The starting design was an 89-residue helical minibinder set against a DUF1579 domain-containing protein from an unclassified Caulobacter.

Target sequence: MFMLALFLASAALLADPAPSPWTYFEGAWSCEGAFLPSNRPLASDIAFRVDPRSGALVKDHLDRPPGRYAATETWAQAPDGKTYRAGIASNGGMRWYRSEGWIGDQWVWTRLRDAAEPEEAFAFIRQDPATMVVEWRISRNGAPMVVGDRLTCRKA

Starting binder: MEKELIRKLRELGVSEKLVELIVSIVDNLRKLLGEPSYEEVAEAALEALKEELAKGTKDIEEIVDRVYDKAFTEVERLQEKAERKALLQ

Modelled complex:
């Protein structure tokens, strides 16, 4: 009876490496949506690539005309191995964000800010392997954050 | 600066709903137009609102649409002027 040999072959196939936190994002995304509550349209192109030297994720965000927002972002795992940091360089300067990574199907960046600045967040919400929703969340007049715009992005 | 915009809007006597919508327009235009200063966008929106109220426009959705368009155009004009000045230096 040679059942033992089959177990040894099966055991060799069980050790897959843990998936990268970046895998879902990698590639190019075409995004369309609206500002809220006005429902004015916006459209953006977003591209992600892993820097092979550092392991960081580089994100390029470019609004399509008439929009003028543009940003380059670097996403990295923090030294604690559990949280993440992002730096966003945009037309409006540099901003810093913190995330807990994936919690269910959401990845939320919360802005690291002075108390005088409004709360702000970006939520990436995976719908399926090629579709994600991106929400820009902002506090107005000291109120809890609301969705200021929402994009639906499809992987090219 | 948001507090000052809200104070000025309330002084015009508009509804709290319209105050909310104008603040959201300012936030949206700042993001759309590459984060120009809050003060520039807020003043453009406030002046556009004053013009619509002076015309007697009553429908809140119509006011919001026209304020958005006018403020968008004015901020673009200011950005183009600033870009030309920077190129000359």
């Amino acid at each position: 009876m040679f059942m033992l040999a089959l177990f040894l072959a099966s055991a060799a196939l069980l050790a897959d490496p843990a998936p990268s936190p970046w895998t879902y994002f990698e590639g190019a995304w075409s995004c369309e949506g609206a500002f809220l509550p006005s429902n004015r349209p916006l459209a953006s192109d977003i591209a992600f690539r892993v820097d092979p030297r550092s392991g960081a994720l580089v994100k390029d965000h470019l609004d399509r005309p008439p929009g003028r927002y543009a940003a380059t972002e670097t996403w990295a795992q923090a030294p604690d191995g559990k949280t993440y940091r992002a730096g966003i360089a945009s037309n409006g300067g540099m901003r810093w964000y913190r995330s807990e990574g994936w919690i269910g199907d959401q990845w939320v960046w919360t802005r690291l800010r002075d108390a005088a600045e409004p709360e702000e967040a970006f939520a990436f919400i995976r719908q399926d392997p090629a579709t994600m929703v991106v929400e820009w969340r902002i506090s107005r007049n000291g109120a809890p954050m609301v969705v200021g715009d929402r994009l639906t992005c499809r992987k090219a | 600066m948001e507090k000052e915009l809200i104070r000025k809007l309330r002084e015009l006597g508009v509804s709290e709903k319209l105050v909310e919508l104008i603040v959201s327009i300012v936030d949206n235009l700042r993001k759309l137009l590459g984060e120009p200063s809050y003060e520039e966008v807020a003043e453009a929106a406030l002046e556009a609102l004053k013009e619509e109220l002076a015309k007697g426009t009553k429908d809140i959705e119509e006011i919001v649409d026209r304020v958005y368009d006018k403020a968008f155009t004015e901020v673009e004009r200011l950005q183009e002027k600033a870009e030309r000045k920077a190129l000359l230096q």

Every structure and effect described here came from structure prediction, and binding was never measured.

Helix 2 of the binder lay across the target's strands. Its Asp27 formed a salt bridge with target Arg140, while its Lys31 rested on target Phe122 and Trp136 and paired with Asp149. Binder Leu32 sat against target Phe35 and Gly67, making main-chain hydrogen bonds to Arg68 and Tyr69. Helix 1 touched target Arg140 and Asn141, and acidic residues on helix 4 met target Arg40 and Arg68.

Each variant was made from the incumbent, the best binder up to that point.

## Variant 1: p.Phe72Tyr

With p.Phe72Tyr, the modelled interaction became much weaker. Phe72, on helix 4, had leaned on target Pro66. The added hydroxyl may suit that nonpolar contact poorly, but the variant could not be placed reliably, leaving the cause uncertain.

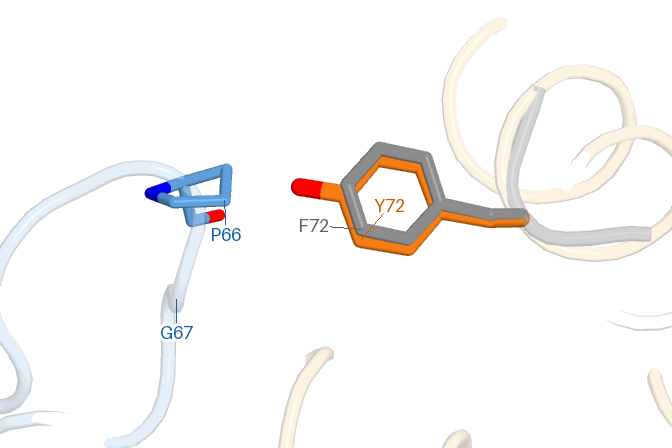
The p.Phe72Tyr variant laid onto the earlier pose near target Pro66 and Gly67, with the old side chain gray, the new one orange and target residues blue. Throughout, dashed lines are the polar contacts of just the one model drawn; the text follows the consensus of the predictions, so the two can differ.

## Variant 2: p.Glu35Ala

The substitution p.Glu35Ala left the modelled interaction about the same and was not kept. In the loop after helix 2, Glu35 had hydrogen-bonded to target Ser90 and Gly92 and paired with Arg95. Alanine gave these up, but the binder shifted and its Lys31 gained a backbone hydrogen bond to target Arg95, perhaps compensating.

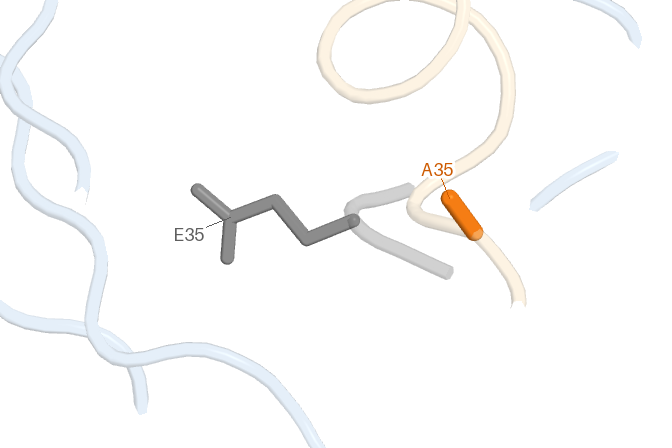
The p.Glu35Ala site, with the old binder laid onto the new pose and no target residue near enough to draw.

## Variant 3: p.Asn28Asp

After p.Asn28Asp, the modelled interaction was much stronger, and this variant became the incumbent. The helix 2 residue stayed against target Phe35 and gained a hydrogen bond to Ser38. Binder Lys31 also reached target Phe35, while binder Leu21 left target Pro37. Aspartate adds negative charge with little change in shape, which probably suits the neighbourhood of target Arg140.

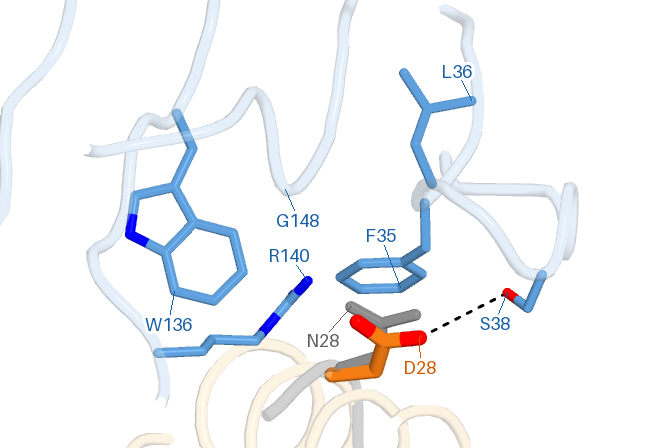
The p.Asn28Asp site among target Phe35, Ser38, Trp136 and Arg140.

## Variant 4: p.Glu35Asp

Shortening the loop's acid through p.Glu35Asp made no appreciable difference to the modelled interaction, so glutamate stayed. Aspartate preserved the salt bridge to target Arg95 and no longer sat close to the like-charged Glu120, but lost the hydrogen bond to Ser90. Binder Asp28 gained a salt bridge to target Arg140. These changes may have cancelled out.

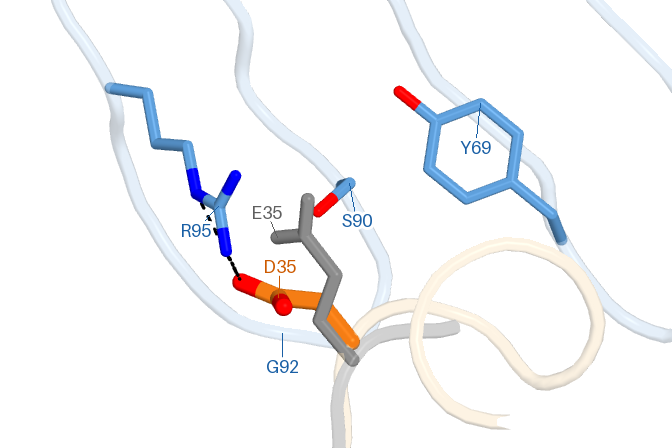
The p.Glu35Asp site beside target Tyr69, Ser90, Gly92 and Arg95.

## Variant 5: p.Ser24Asp + p.Glu35Asp

Combining p.Ser24Asp + p.Glu35Asp weakened the modelled interaction. On helix 2, Asp24 added a salt bridge to target Arg140, which serine had simply rested against. Binder Asp35 still paired with target Arg95, and binder Asp28 traded target Ser38 for Arg140. Since p.Glu35Asp alone was neutral, suspicion falls on Asp24 or the combination, possibly because binder Asp24, Asp27 and Asp28 crowded around the same arginine.

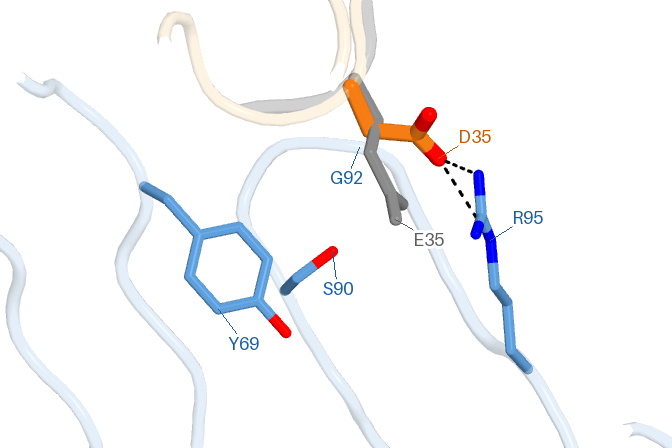
The p.Glu35Asp substitution in this pair, with target Tyr69, Ser90, Gly92 and Arg95.

## Variant 6: p.Asp28Gln

Under p.Asp28Gln, the modelled interaction weakened greatly. Binder Asp28 had contacted target Phe35 and Ser38, whereas the variant found no dependable placement. Glutamine is both longer and uncharged, and either difference could have mattered.

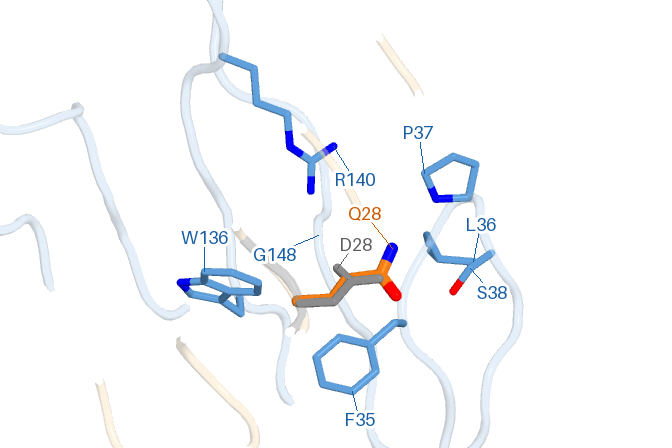
The p.Asp28Gln variant laid onto the earlier pose near target Phe35, Ser38, Trp136 and Arg140.

## Variant 7: p.Ser24Gln + p.Glu35Trp

The pair p.Ser24Gln + p.Glu35Trp made the modelled interaction much stronger, and both joined Asp28 in the incumbent. Binder Gln24 lay against target Arg140, as serine had. Trp35 replaced the glutamate's polar bonds with broad packing across target Tyr69, Arg95, Glu120 and Trp136. Binder Arg30 moved from beside the like-charged target Arg95 to pair with Glu117, and binder Asp28 exchanged target Ser38 for Arg140.

A large indole ring plausibly suits this patch of aromatic and long charged side chains, although neither substitution was tested alone.

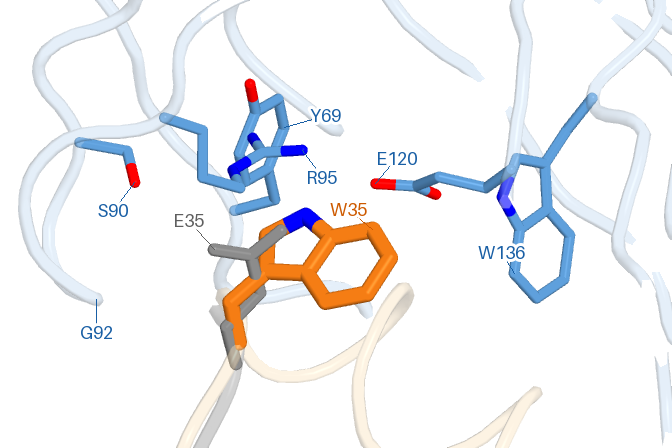
The p.Glu35Trp site with target Tyr69, Arg95, Glu120 and Trp136.

## Variant 8: p.Asp28His

Introducing p.Asp28His gave a far weaker modelled interaction. Histidine still touched target Phe35, but the salt bridge to Arg140 disappeared and the binder adopted a different pose. Taken with asparagine and glutamine, this suggests that position 28 prefers a compact, negatively charged side chain.

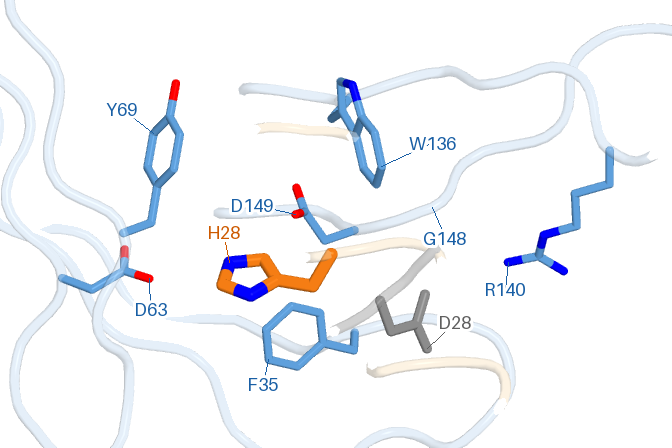
The p.Asp28His site with target Phe35, Trp136, Arg140 and Asp149.

## Variant 9: p.Gly34Glu

With p.Gly34Glu, the modelled interaction weakened sharply. Gly34, in the binder's loop, had made a main-chain hydrogen bond to target Gly92. Glutamate instead paired with target Arg111. Binder Lys31 lost target Phe35, binder Leu32 lost its backbone bond to target Tyr69, and binder Glu80 lost its salt bridge to target Arg68. Adding a side chain probably disturbed a close backbone fit.

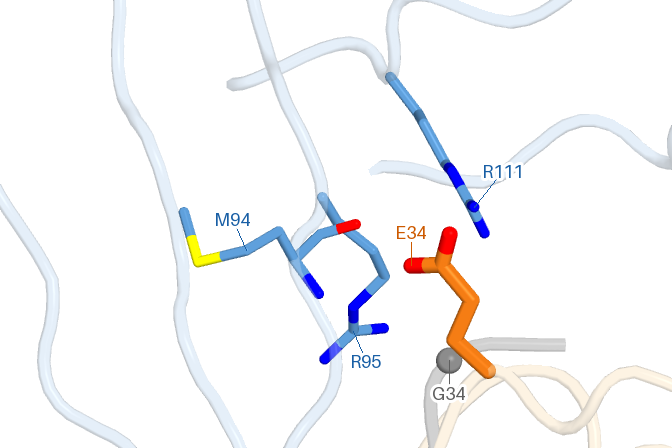
The p.Gly34Glu site near target Met94, Arg95 and Arg111, with the old binder laid onto the new pose.

## Variant 10: p.Glu2Asp + p.Val64Glu

For p.Glu2Asp + p.Val64Glu, the modelled interaction held steady, and neither was carried forward. On helix 1, Asp2 retained the hydrogen bond to the backbone of target Asn141 but stopped resting on Arg140. On helix 4, Glu64 turned a glancing contact with target Arg40 into a salt bridge. The effects may have been small or mutually offsetting.

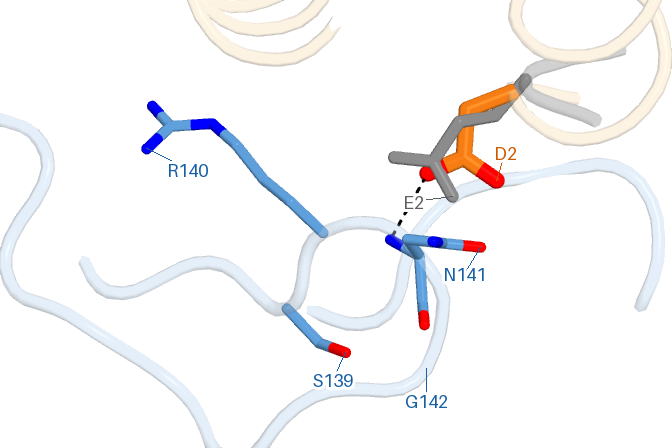
The p.Glu2Asp site beside target Ser139, Arg140, Asn141 and Gly142.

## Variant 11: p.Val23Tyr + p.Gln24Tyr

The helix 2 substitutions p.Val23Tyr + p.Gln24Tyr left the modelled interaction much weaker. Val23 had grazed target Arg140, and Gln24 had lain against it. In an altered pose, binder Tyr23 brushed target Asn141 while binder Tyr24 covered target Pro37 and Arg140. The added bulk may have displaced the helix, but neither ring can be singled out.

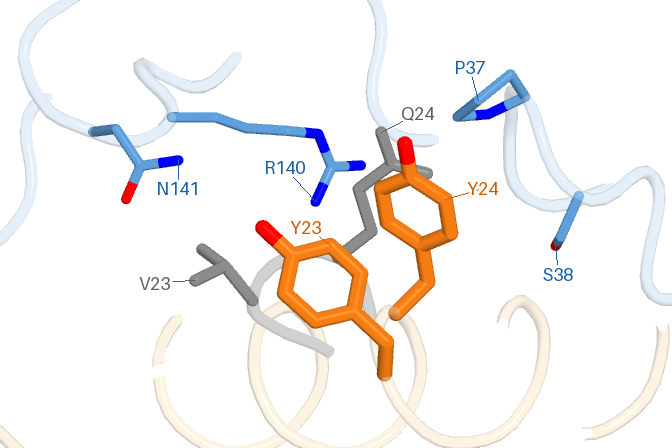
The p.Val23Tyr + p.Gln24Tyr sites with target Pro37, Ser38, Arg140 and Asn141.

## Variant 12: p.Gln79Val

After p.Gln79Val, the modelled interaction was essentially unchanged, and the incumbent stood. Gln79, on helix 4, by now only skimmed target Arg68. Valine was similarly marginal against target Arg68 and Asn91, so there was apparently little to lose or gain.

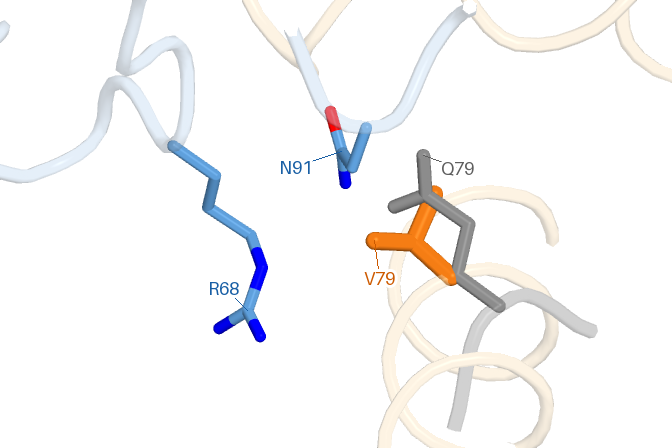
The p.Gln79Val site near target Arg68 and Asn91.

## Variant 13: p.Gly34Val

The substitution p.Gly34Val greatly weakened the modelled interaction. Where glycine had bonded to the backbone of target Gly92, valine yielded no trustworthy pose. Both a charged and a nonpolar replacement had now fared badly, suggesting that this loop relies on glycine's small size or backbone freedom.

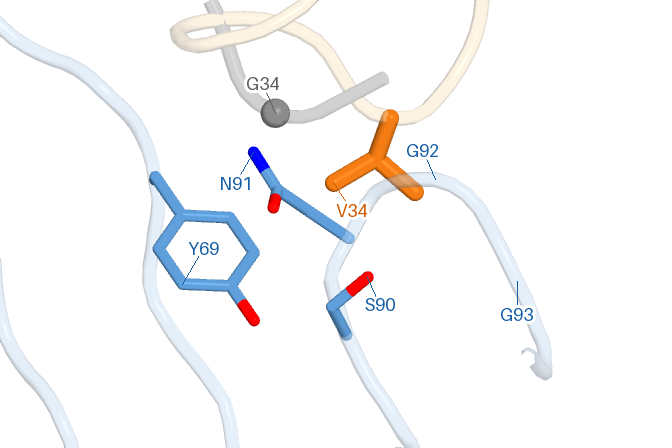
The p.Gly34Val variant laid onto the earlier pose near target Tyr69, Asn91, Gly92 and Gly93.

## Variant 14: p.Gln79Ala

Trimming the side chain with p.Gln79Ala kept the modelled interaction level, and the change was not adopted. The faint contact with target Arg68 vanished, as did binder Glu80's salt bridge to that arginine, implying that neither contributed much.

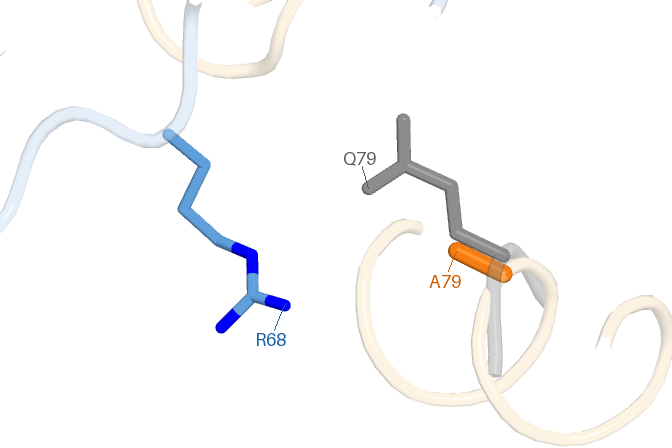
The p.Gln79Ala site with target Arg68.

## Variant 15: p.Tyr38Phe

With p.Tyr38Phe, the modelled interaction became far weaker. Tyr38, on helix 3, had rested on target Pro118. Phenylalanine made no lasting target contact, and binder Glu2 lost its packing against target Arg140. The hydroxyl may have helped position the ring, but the contacts do not explain so large an effect.

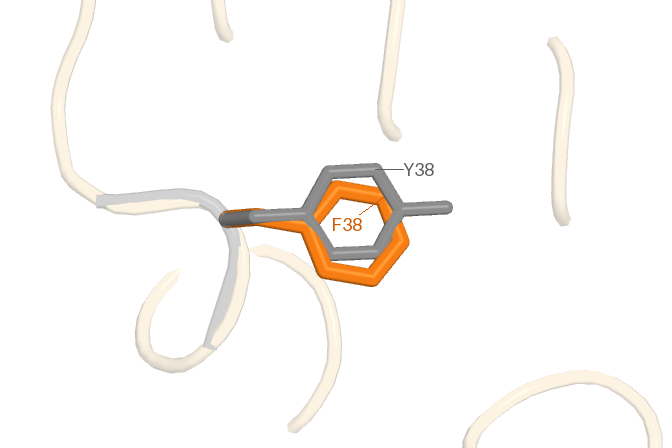
The p.Tyr38Phe site, with the old binder laid onto the new pose and no target residue within drawing range.

## Variant 16: p.Leu32Gln

Making p.Leu32Gln weakened the modelled interaction severely. Glutamine lay against target Phe35 and Tyr69 and hydrogen-bonded to Asp63, but lost leucine's contact with target Gly67 and its main-chain bonds to Arg68 and Tyr69. The binder shifted, gaining helix 4 contacts with target Arg68 while helix 1 released target Arg140 and Asn141. A nonpolar side chain here probably helps keep the backbones aligned.

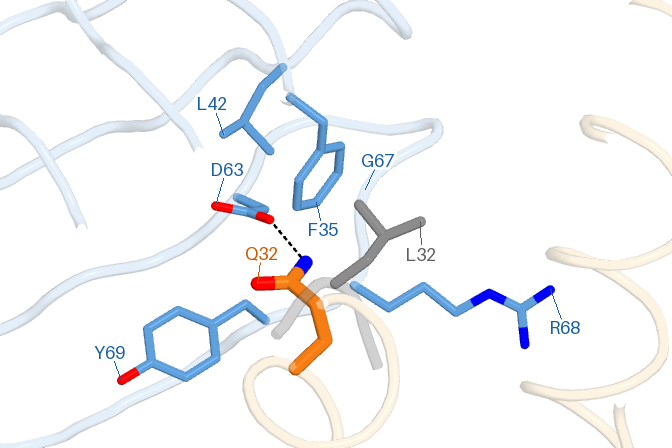
The p.Leu32Gln site among target Phe35, Asp63, Gly67, Arg68 and Tyr69.

## Variant 17: p.Gln79Met

Under p.Gln79Met, the modelled interaction stayed much as before, so glutamine remained. Methionine, like glutamine, only brushed target Arg68, and it also grazed Asn91. Alongside valine and alanine, it marked position 79 as a tolerant edge of the interface.

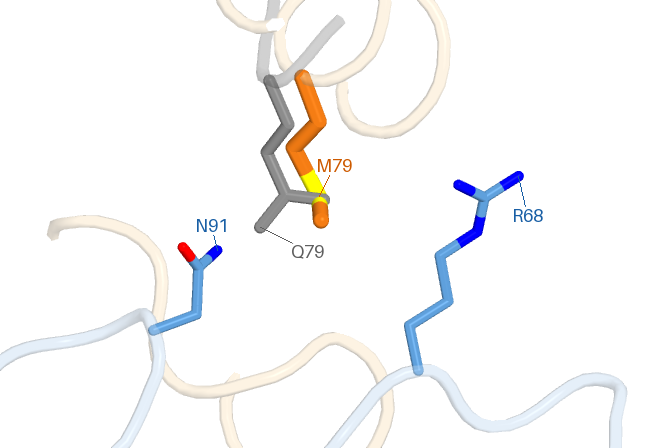
The p.Gln79Met site near target Arg68 and Asn91.

## The final design

The best design overall was variant 7, carrying p.Ser24Gln + p.Asn28Asp + p.Glu35Trp. Its modelled interaction was much stronger than the starting design's, and its interface was predicted with confidence.

Final binder: MEKELIRKLRELGVSEKLVELIVQIVDDLRKLLGWPSYEEVAEAALEALKEELAKGTKDIEEIVDRVYDKAFTEVERLQEKAERKALLQ

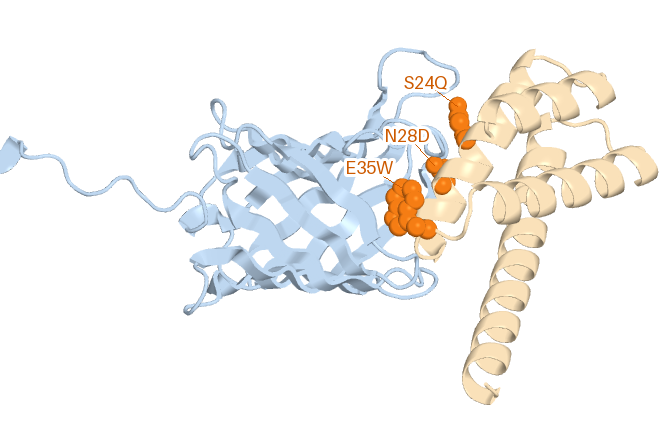
The final complex, with the target pale blue, the binder pale orange and the side chains changed by p.Ser24Gln + p.Asn28Asp + p.Glu35Trp as orange spheres.

## What this target wants

The predictions favor an interface carried by helix 2 and the following loop. They call for a short acid at binder position 28, beside target Phe35 and Arg140, with nonpolar leucine at 32 and glycine at 34 where the backbones meet. They also favor binder Tyr38 against target Pro118, and the tested pairing of Gln24 with a large aromatic, Trp35, which covers target Tyr69, Arg95 and Trp136. Binder Asp27 and Lys31 matched the charges of target Arg140 and Asp149, though neither was varied.

The predictions disfavor amides or histidine at binder position 28, glutamine at 32, side chains at 34, paired tyrosines at 23 and 24, and paired aspartates at 24 and 35. Even removing a hydroxyl at 38 or adding one at 72 was costly, whereas position 79 accepted every replacement tried. New salt bridges were no guarantee of a stronger modelled interaction, and the predictions favor preserving the central packing and backbone hydrogen bonds first.